Mutating a nanobody against an NTF2 fold immunity protein

The target is an NTF2 fold immunity protein domain-containing protein from Spartinivicinus.

Target sequence, possibly a single domain: MLQLGPNLIQFQAAKELSEHCPAAKEIQQELVNINQQTGIKWVFANGFWDQTKNKCSVIYHHSSEPVNEEYQLTVFAKQTENGWQVSHQLKQPN

Starting nanobody, numbered sequentially rather than by an antibody scheme: EVQLVESGGGVVQPGGSLRLSCVASRITFSKNIIAWYRQTPGNQRDWLATILSKASTNYADSVKGRFTVSRDNAKNTVYLQMNSLRPEDTALYYCRDFNTQYWGQGTLVTVSS

The two are predicted to dock like this:
């Protein structure tokens, strides 16, 4: 885990997700849903906890054959009055 | 947001073949990840196949070896080639862009004698 500022932490191991992200279960469930709906097994790369925004951001990669294609999936969880709002964003290769 | 339209469904006998099409109606989607699903009454949509922007593919075990997904980016079209069809392949078939929650009307495939 790396402290990037007074309210921002980066973590680089999947096991650290539940230690630093209060919405770890929500993030993990969204990833399970995405994997099931696409058949892609997204692999943890790193994550962020932003205490000012009460937001987790977790970055996953997909390494598919043939090589040279790196897809990034970011899963977000942001606290709202109604609980954790979960969303995702895919960054496609150039 | 991309809108996709499925077509090519019909009635075939067991062992037959069909090719489904998934066409973007409004914009070029050559870099999009597209997946195929099917649904029978009373059940959730089942994932079948995914094609990535550079044509890498993934398949559900139930269709691997029988179904092939491909793309023709010049035509904004993704295809699902279905061979060796079985009665249990009877379903409403959908395609979807990975980044949207849009579901089209689907295209019906019926496999029966």
């Amino acid at each position: 885990m790396l402290q990037l500022g007074p309210n921002l932490i980066q973590f680089q191991a999947a096991k650290e997700l539940s230690e630093h992200c209060p919405a770890a279960k929500e993030i993990q469930q969204e990833l399970v849903n995405i994997n099931q709906q696409t058949g892609i097994k997204w692999v943890f790369a790193n994550g962020f906890w932003d205490q000012t925004k009460n937001k987790c951001s977790v970055i996953y990669h997909h390494s598919s054959e043939p090589v040279n294609e790196e897809y990034q999936l970011t899963v977000f969880a942001k606290q709202t009055e109604n609980g954790w709002q979960v969303s995702h964003q895919l960054k496609q290769p150039n | 947001e991309v809108q996709l339209v499925e077509s090519g469904g019909g009635v075939v006998q067991p062992g037959g073949s069909l090719r489904l099409s998934c066409v973007a109606s409004r914009i070029t989607f050559s870099k999009n990840i597209i997946a195929w699903y099917r649904q029978t009454p009373g059940n959730q949509r089942d994932w079948l196949a995914t094609i990535l922007s550079k044509a890498s593919t993934n398949y559900a075990d139930s269709v691997k070896g029988r179904f092939t997904v491909s793309r023709d980016n010049a035509k904004n079209t993704v295809y699902l080639q279905m061979n060796s069809l079985r009665p249990e392949d009877t379903a409403l078939y959908y395609c979807r862009d990975f980044n949207t929650q849009y579901w089209g009307q689907g295209t019906l495939v019926t496999v029966s004698s």

Every structure and binding outcome here is a computed prediction, not a measurement.

1. Q: What do L52Y, S53A and F98L do to the starting nanobody? In its CDR2, L52 rests against target Y71 and S53 hydrogen-bonds to it. In CDR3, F98 lies against target I34, T38, L73 and L90. A: Computed binding holds about level, so the starting design remains the incumbent, the best so far. Y52 extends to target I40, H62 and S64, and A53 keeps the backbone bond to Y71, but L98 retains only T38. Gains in CDR2 may offset the loss of aromatic bulk in CDR3.

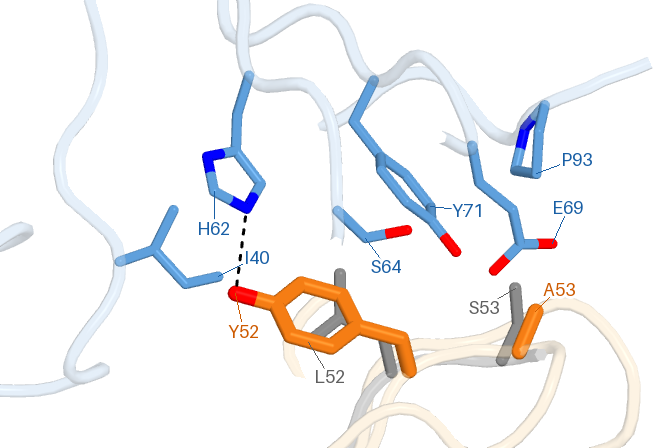
L52Y and S53A near target I40, H62 and Y71, with old side chains gray, new ones orange and target residues blue. Only one of the repeated predictions is pictured each time, with dashes for its possible hydrogen bonds; a bond that most other predictions lack is treated as absent in the text.

2. Q: How does the nanobody respond to N32L, T50S and S56F? N32 in CDR1 grazes target Q92, while T50 and S56 in CDR2 hydrogen-bond to the backbones of target T38 and E65. A: Computed binding drops sharply, and the incumbent stays. No reliable complex is predicted. Phenylalanine cannot supply a hydroxyl bond and serine lacks threonine's methyl group, but neither change can be singled out.

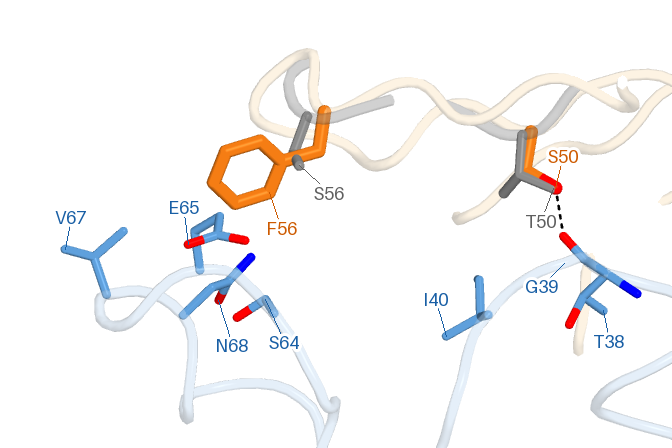
S56F and T50S near target T38, S64 and E65.

3. Q: What follows from A35E, L52H and N99D? A35 in CDR1 brushes target Q37, L52 meets target Y71, and N99 in CDR3 lies against target L90. A: The incumbent stays, as computed binding goes far down. With no dependable placement, there are no new contacts to read. Two added carboxylates, one beside a target leucine, may be costly to shield from water.

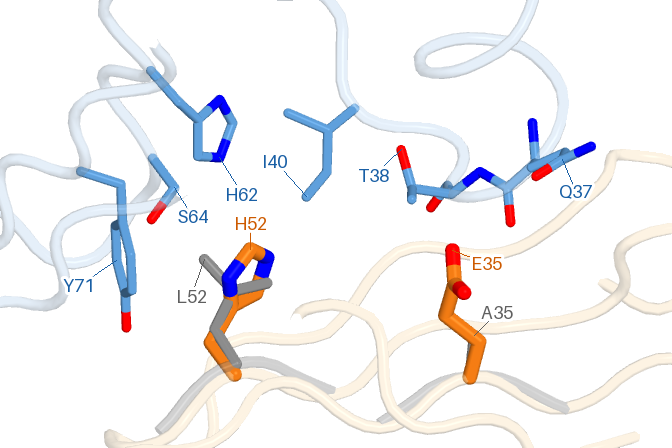
L52H and A35E laid onto the earlier design's pose, near target Q37, H62 and Y71.

4. Q: What about I33N, T50A and N99Y? I33 in CDR1 sits against target Y71 and L90, T50 bonds to the target T38 backbone, and N99 touches L90. A: Computed binding falls steeply, and the mutations are discarded. The model cannot settle on a binding position. Putting a polar amide against hydrophobic side chains and removing the T50 hydroxyl are both plausible causes.

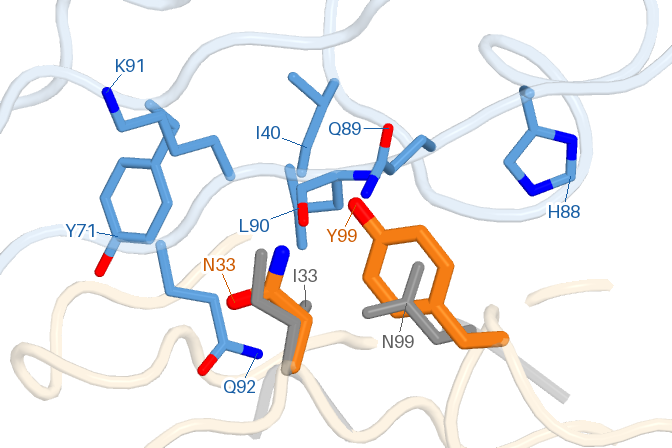
N99Y and I33N laid onto the earlier design's pose, near target Y71, L90 and Q92.

5. Q: What happens with L52M alone, where the CDR2 leucine rests against target Y71? A: Computed binding goes up by a large margin, and this design becomes the incumbent. M52 keeps Y71 and adds target I40 and H62. Nearby, binder T50 now touches I40, and the backbone bond from binder K31 moves from target Q92 to Y71. Methionine is longer, unbranched and flexible, so it probably fits into space that leucine leaves empty.

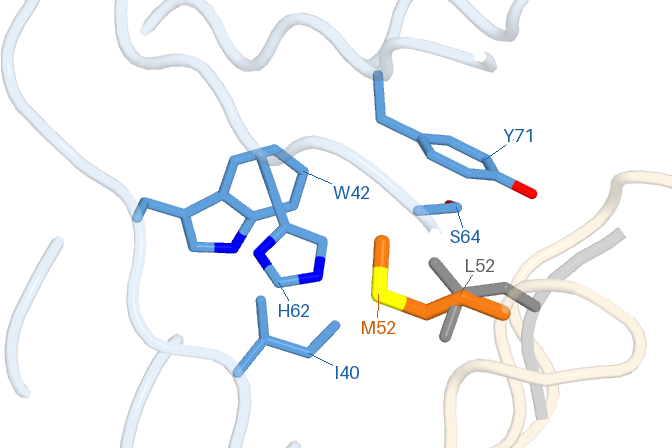
L52M near target I40, H62 and Y71.

6. Q: With M52 in place, what do S56N, F98W and N99V bring? S56 now only skims target S64 and E65, F98 contacts target I34, T38, L73, H88 and L90, and N99 meets L90. A: Computed binding goes up, and all three mutations join the incumbent. N56 hydrogen-bonds to S64. W98 keeps I34, T38 and H88, adding target Q37 while leaving L73 and L90, and V99 makes only light contact. Binder Q101 gains a bond to the H88 backbone, though binder W47 loses its bond to T38. The broad indole may cover the target helix better, but the credit belongs to the set.

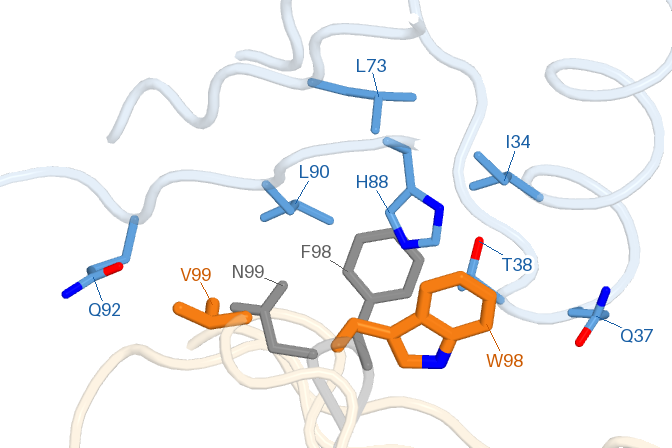
F98W and N99V near target I34, Q37, T38, H88 and L90.

7. Q: How do K31Y, A35I and T50N fare? K31 in CDR1 touches target Q92, bonds to the target N94 backbone and uses its own backbone to bond to target Y71. A35 brushes target Q37, and T50 bonds to the target T38 backbone. A: Computed binding goes down heavily, leaving the incumbent in place. Y31 lies against target P93 and N94 without the N94 bond, I35 meets T38, and N50 preserves the T38 bond. Binder W98 loses Q37, and binder Q101 loses target H88. Extra bulk may shift CDR3, although the contacts do not fully explain so large a drop.

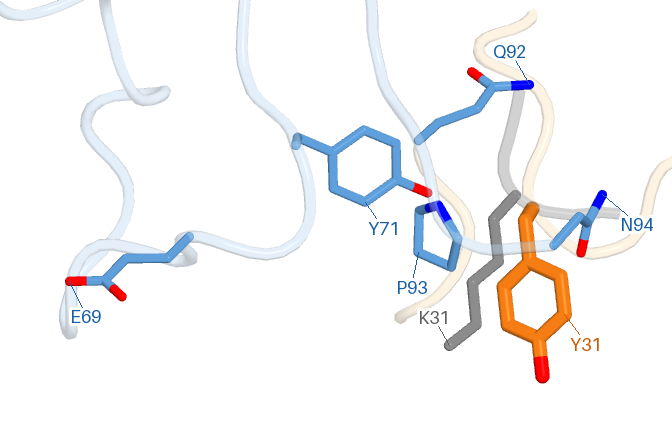
K31Y near target Y71, Q92, P93 and N94.

8. Q: What is the effect of M52I, N58Y and W98F? M52 contacts target I40, H62 and Y71, N58 in CDR2 rests on target G39, and W98 covers target I34, Q37, T38 and H88. A: A large fall in computed binding keeps the incumbent unchanged. I52 has the same neighbors but loses a backbone bond to Y71, Y58 adds I40 and a bond to H62, and F98 trades Q37 for target L73 and L90. Contacts remain plentiful and explain little. Branched isoleucine may simply fit less well than methionine.

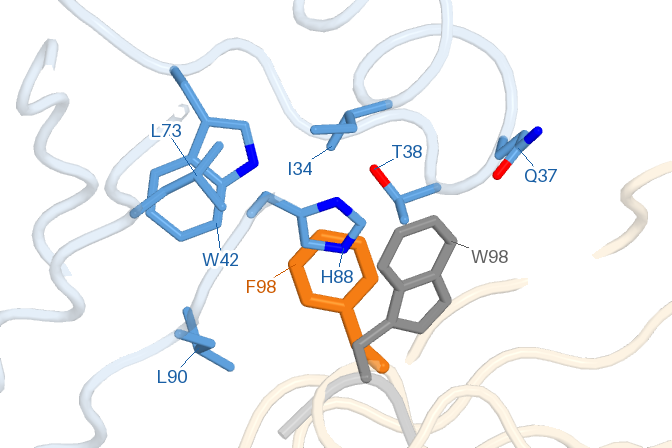
W98F near target I34, Q37, T38, L73 and L90.

9. Q: What if M52I and W98F are combined with K31R instead? M52 spans target I40, H62 and Y71, W98 covers the helix around target T38, and K31 engages target Y71, Q92 and N94. A: Computed binding goes far down, and the incumbent stands. No trustworthy complex emerges. The pair shared with design 8 is a reasonable suspect, though arginine's larger charged tip could also contribute.

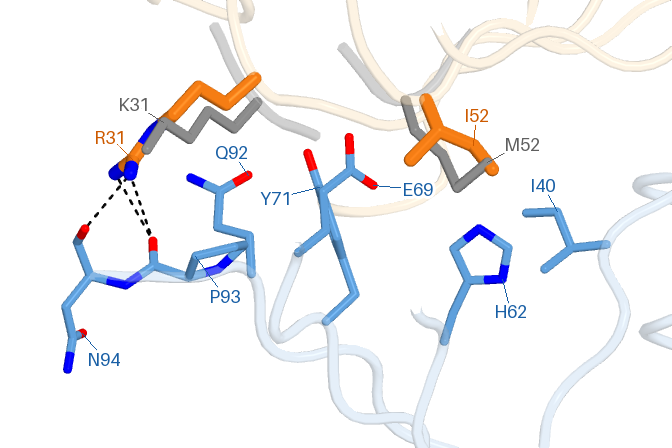
K31R and M52I near target I40, H62, Y71 and Q92.

10. Q: What does N58I do by itself, replacing an asparagine that rests on target G39? A: Computed binding is essentially unchanged, so the incumbent keeps N58. I58 touches G39 and also target I40. This position seems to accept either a polar or a nonpolar side chain of this size, and the added contact brings no clear benefit.

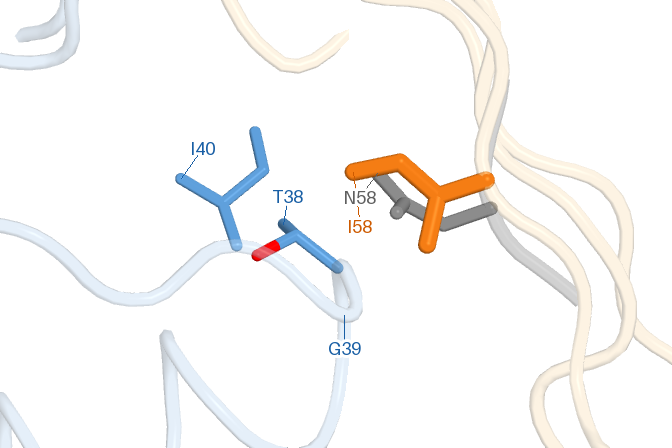
N58I near target T38, G39 and I40.

11. Q: Where do K31R, T50G and N56Y lead? K31 engages target Y71, Q92 and N94, T50 bonds to the target T38 backbone, and N56 bonds to target S64. A: Down goes computed binding, by a wide margin, and the incumbent is retained. The nanobody's placement is uncertain. Glycine removes the side chain at 50 altogether, and tyrosine may be too large to reproduce the S64 bond. K31R, shared with design 9, is again not isolated.

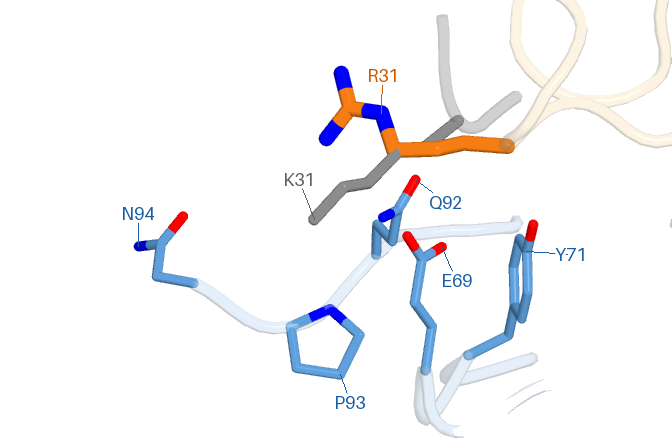
K31R near target E69, Y71, Q92 and N94.

12. Q: What comes of N32H, S53A and W98F? N32 grazes target Q92, S53 hydrogen-bonds to target E69, and W98 covers target I34, Q37, T38 and H88. A: Computed binding goes down, and none of the mutations is kept. H32 still only grazes Q92, A53 has a backbone bond to target Y71 but none to E69, and F98 loses I34 and H88. Together with designs 8 and 9, this suggests a preference for the larger ring at 98, although the missing serine hydroxyl may also matter.

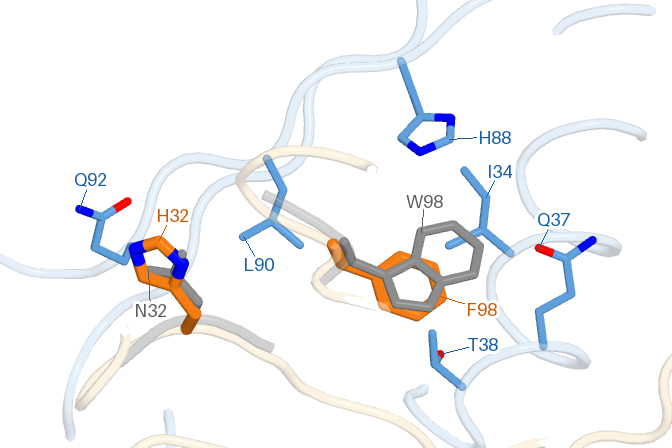
W98F and N32H near target I34, T38, H88 and Q92.

13. Q: What does T50Y do alone, where threonine bonds to the target T38 backbone? A: Computed binding plunges, so the incumbent keeps T50. No convincing binding arrangement is found, and here a single mutation is responsible. Tyrosine carries its hydroxyl much farther out, on a ring that probably cannot fit. Since smaller residues also appear in poorly scoring designs, this site may need threonine's particular shape.

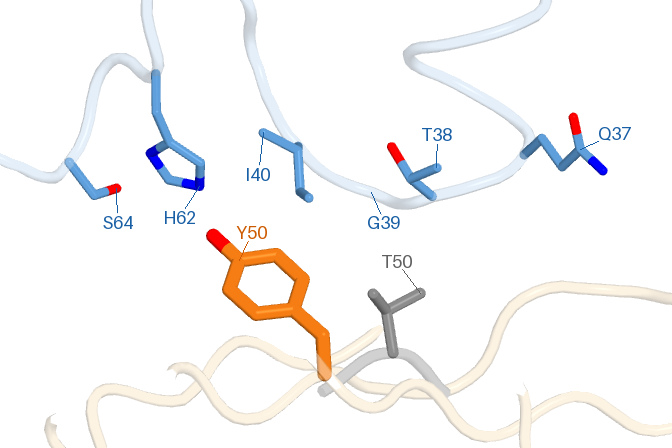
T50Y near target T38, G39 and I40.

14. Q: How do N32H, K54P and Q101N work out? N32 grazes target Q92, K54 in CDR2 has no persistent partner in the incumbent, and Q101 in CDR3 touches target H88 and bonds to its backbone. A: Computed binding goes up, making this the new incumbent. H32 settles against Q92 and P54 meets target V67, while the shorter N101 only skims H88. Binder S53 gains a backbone bond to target S64, and binder N58 bonds to the target G39 backbone. Proline may stiffen CDR2 in a useful shape, though its contribution is not isolated.

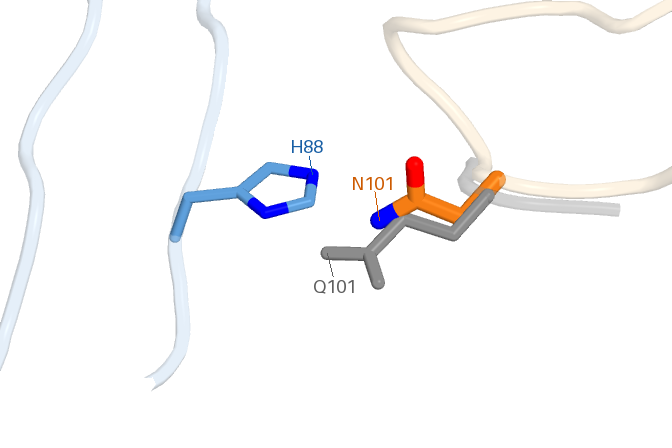
Q101N beside target H88.

15. Q: What results from T50Q, W98S and N101Y? T50 bonds to the target T38 backbone, W98 covers target I34, Q37, T38 and H88, and N101 skims H88. A: The incumbent holds, because computed binding drops a long way. The predicted complex is too uncertain to inspect. Serine cannot cover the surface that tryptophan does, and glutamine may be too long for position 50.

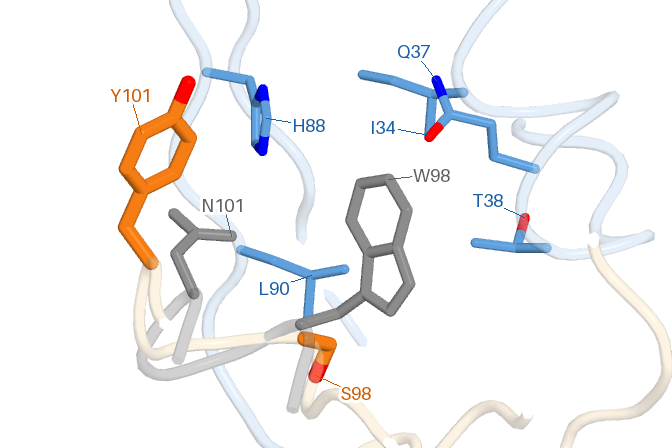
W98S and N101Y laid onto the earlier design's pose, near target I34, T38 and H88.

16. Q: What about K31L, H32R and N58G? K31 now forms a salt bridge with target E69 alongside its contacts with target Y71, Q92 and N94. H32 lies against Q92, and N58 bonds to the target G39 backbone. A: Computed binding goes down sharply, and the incumbent carries on. No clear binding mode is predicted. Leucine cannot form the salt bridge, and glycine may loosen CDR2 while giving up side-chain contact. Either could contribute, as could R32.

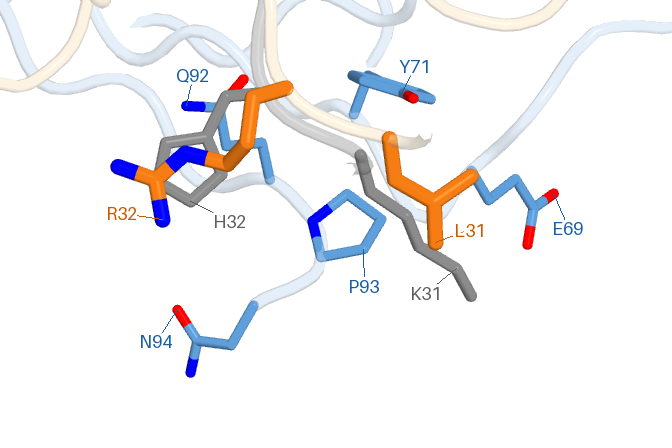
K31L and H32R near target E69, Y71 and Q92.

17. Q: How does the nanobody take I33S, T50L and R96W? I33 nestles among target I40, W42, Y71 and L90, T50 bonds to the target T38 backbone, and R96 in CDR3 lightly touches target Q37 and H88. A: There is a large decrease in computed binding, so the incumbent stays. The model offers no credible placement. Serine probably leaves a gap in the hydrophobic cluster, leucine has no hydroxyl for T38, and W96 may crowd the interface.

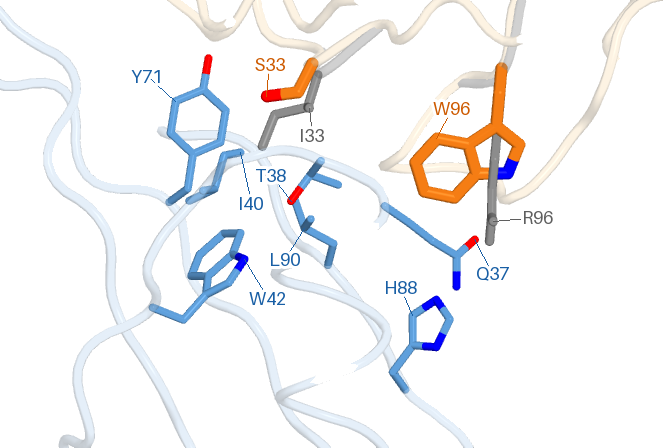
R96W and I33S laid onto the earlier design's pose, near target Q37, W42, Y71 and L90.

18. Q: What does S53N change on its own? S53 bonds to target E69 and, through its backbone, to target S64 and Y71. A: Computed binding stays about where it is, and the incumbent keeps serine. N53 retains only the Y71 backbone bond, while binder H32 loses target Q92 and binder N58 loses its bond to target G39. These interactions therefore look individually dispensable.

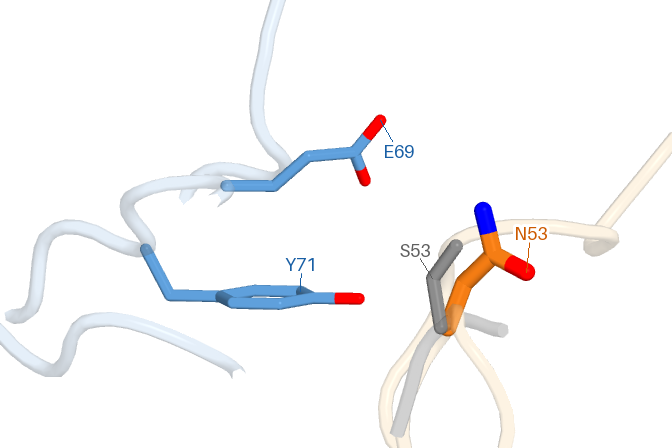
S53N near target E69 and Y71.

19. Q: What happens with T50R, P54K and N58D? T50 bonds to the target T38 backbone, P54 rests on target V67, and N58 bonds to the target G39 backbone. A: Computed binding goes far down, and the incumbent is unchanged. No firm picture of the complex results. A long, charged arginine at 50 is a likely obstacle, but the loss of proline and the new negative charge at 58 may add to it.

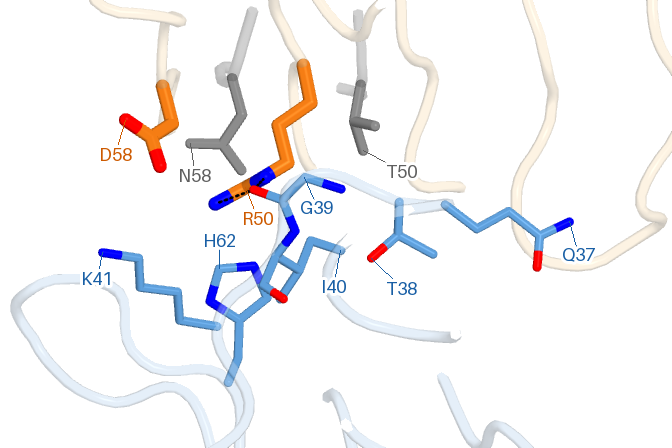
T50R and N58D near target T38, G39 and I40.

The best design overall is design 14, which carries N32H, L52M, K54P, S56N, F98W, N99V and Q101N. Its computed binding is far above that of the start, and its interface is predicted with confidence.

Its sequence is: EVQLVESGGGVVQPGGSLRLSCVASRITFSKHIIAWYRQTPGNQRDWLATIMSPANTNYADSVKGRFTVSRDNAKNTVYLQMNSLRPEDTALYYCRDWVTNYWGQGTLVTVSS

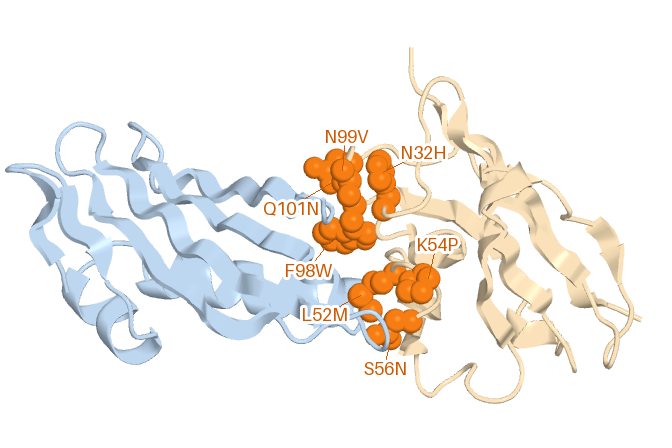
The whole final complex, with the target pale blue, the binder pale orange and side chains that differ from the start as orange spheres.

What does this target want from a binder? The predictions favor hydrophobic side chains of the right shape over its strands: I33 against target I40, W42, Y71 and L90, and flexible M52 against I40, H62 and Y71. L52M is the only improvement traced to a single mutation. Over the target helix at I34, Q37 and T38, they favor a broad aromatic residue, W98, supported by the nanobody's framework Y37 and W47, which are never varied.

They also favor keeping T50 for its bond to the target T38 backbone, and K31 for its reach to target E69, Q92 and N94. H32 and P54 add contacts with target loop residues Q92 and V67, though their benefit is seen only in a group. Binder positions 53 and 58 allow some variation.

The predictions argue against replacing T50, most directly with tyrosine. On the weaker evidence of combined mutations, they also disfavor polar residues at 33, isoleucine at 52, smaller residues than tryptophan at 98 and replacements for K31. Extra contacts alone do not reliably raise computed binding.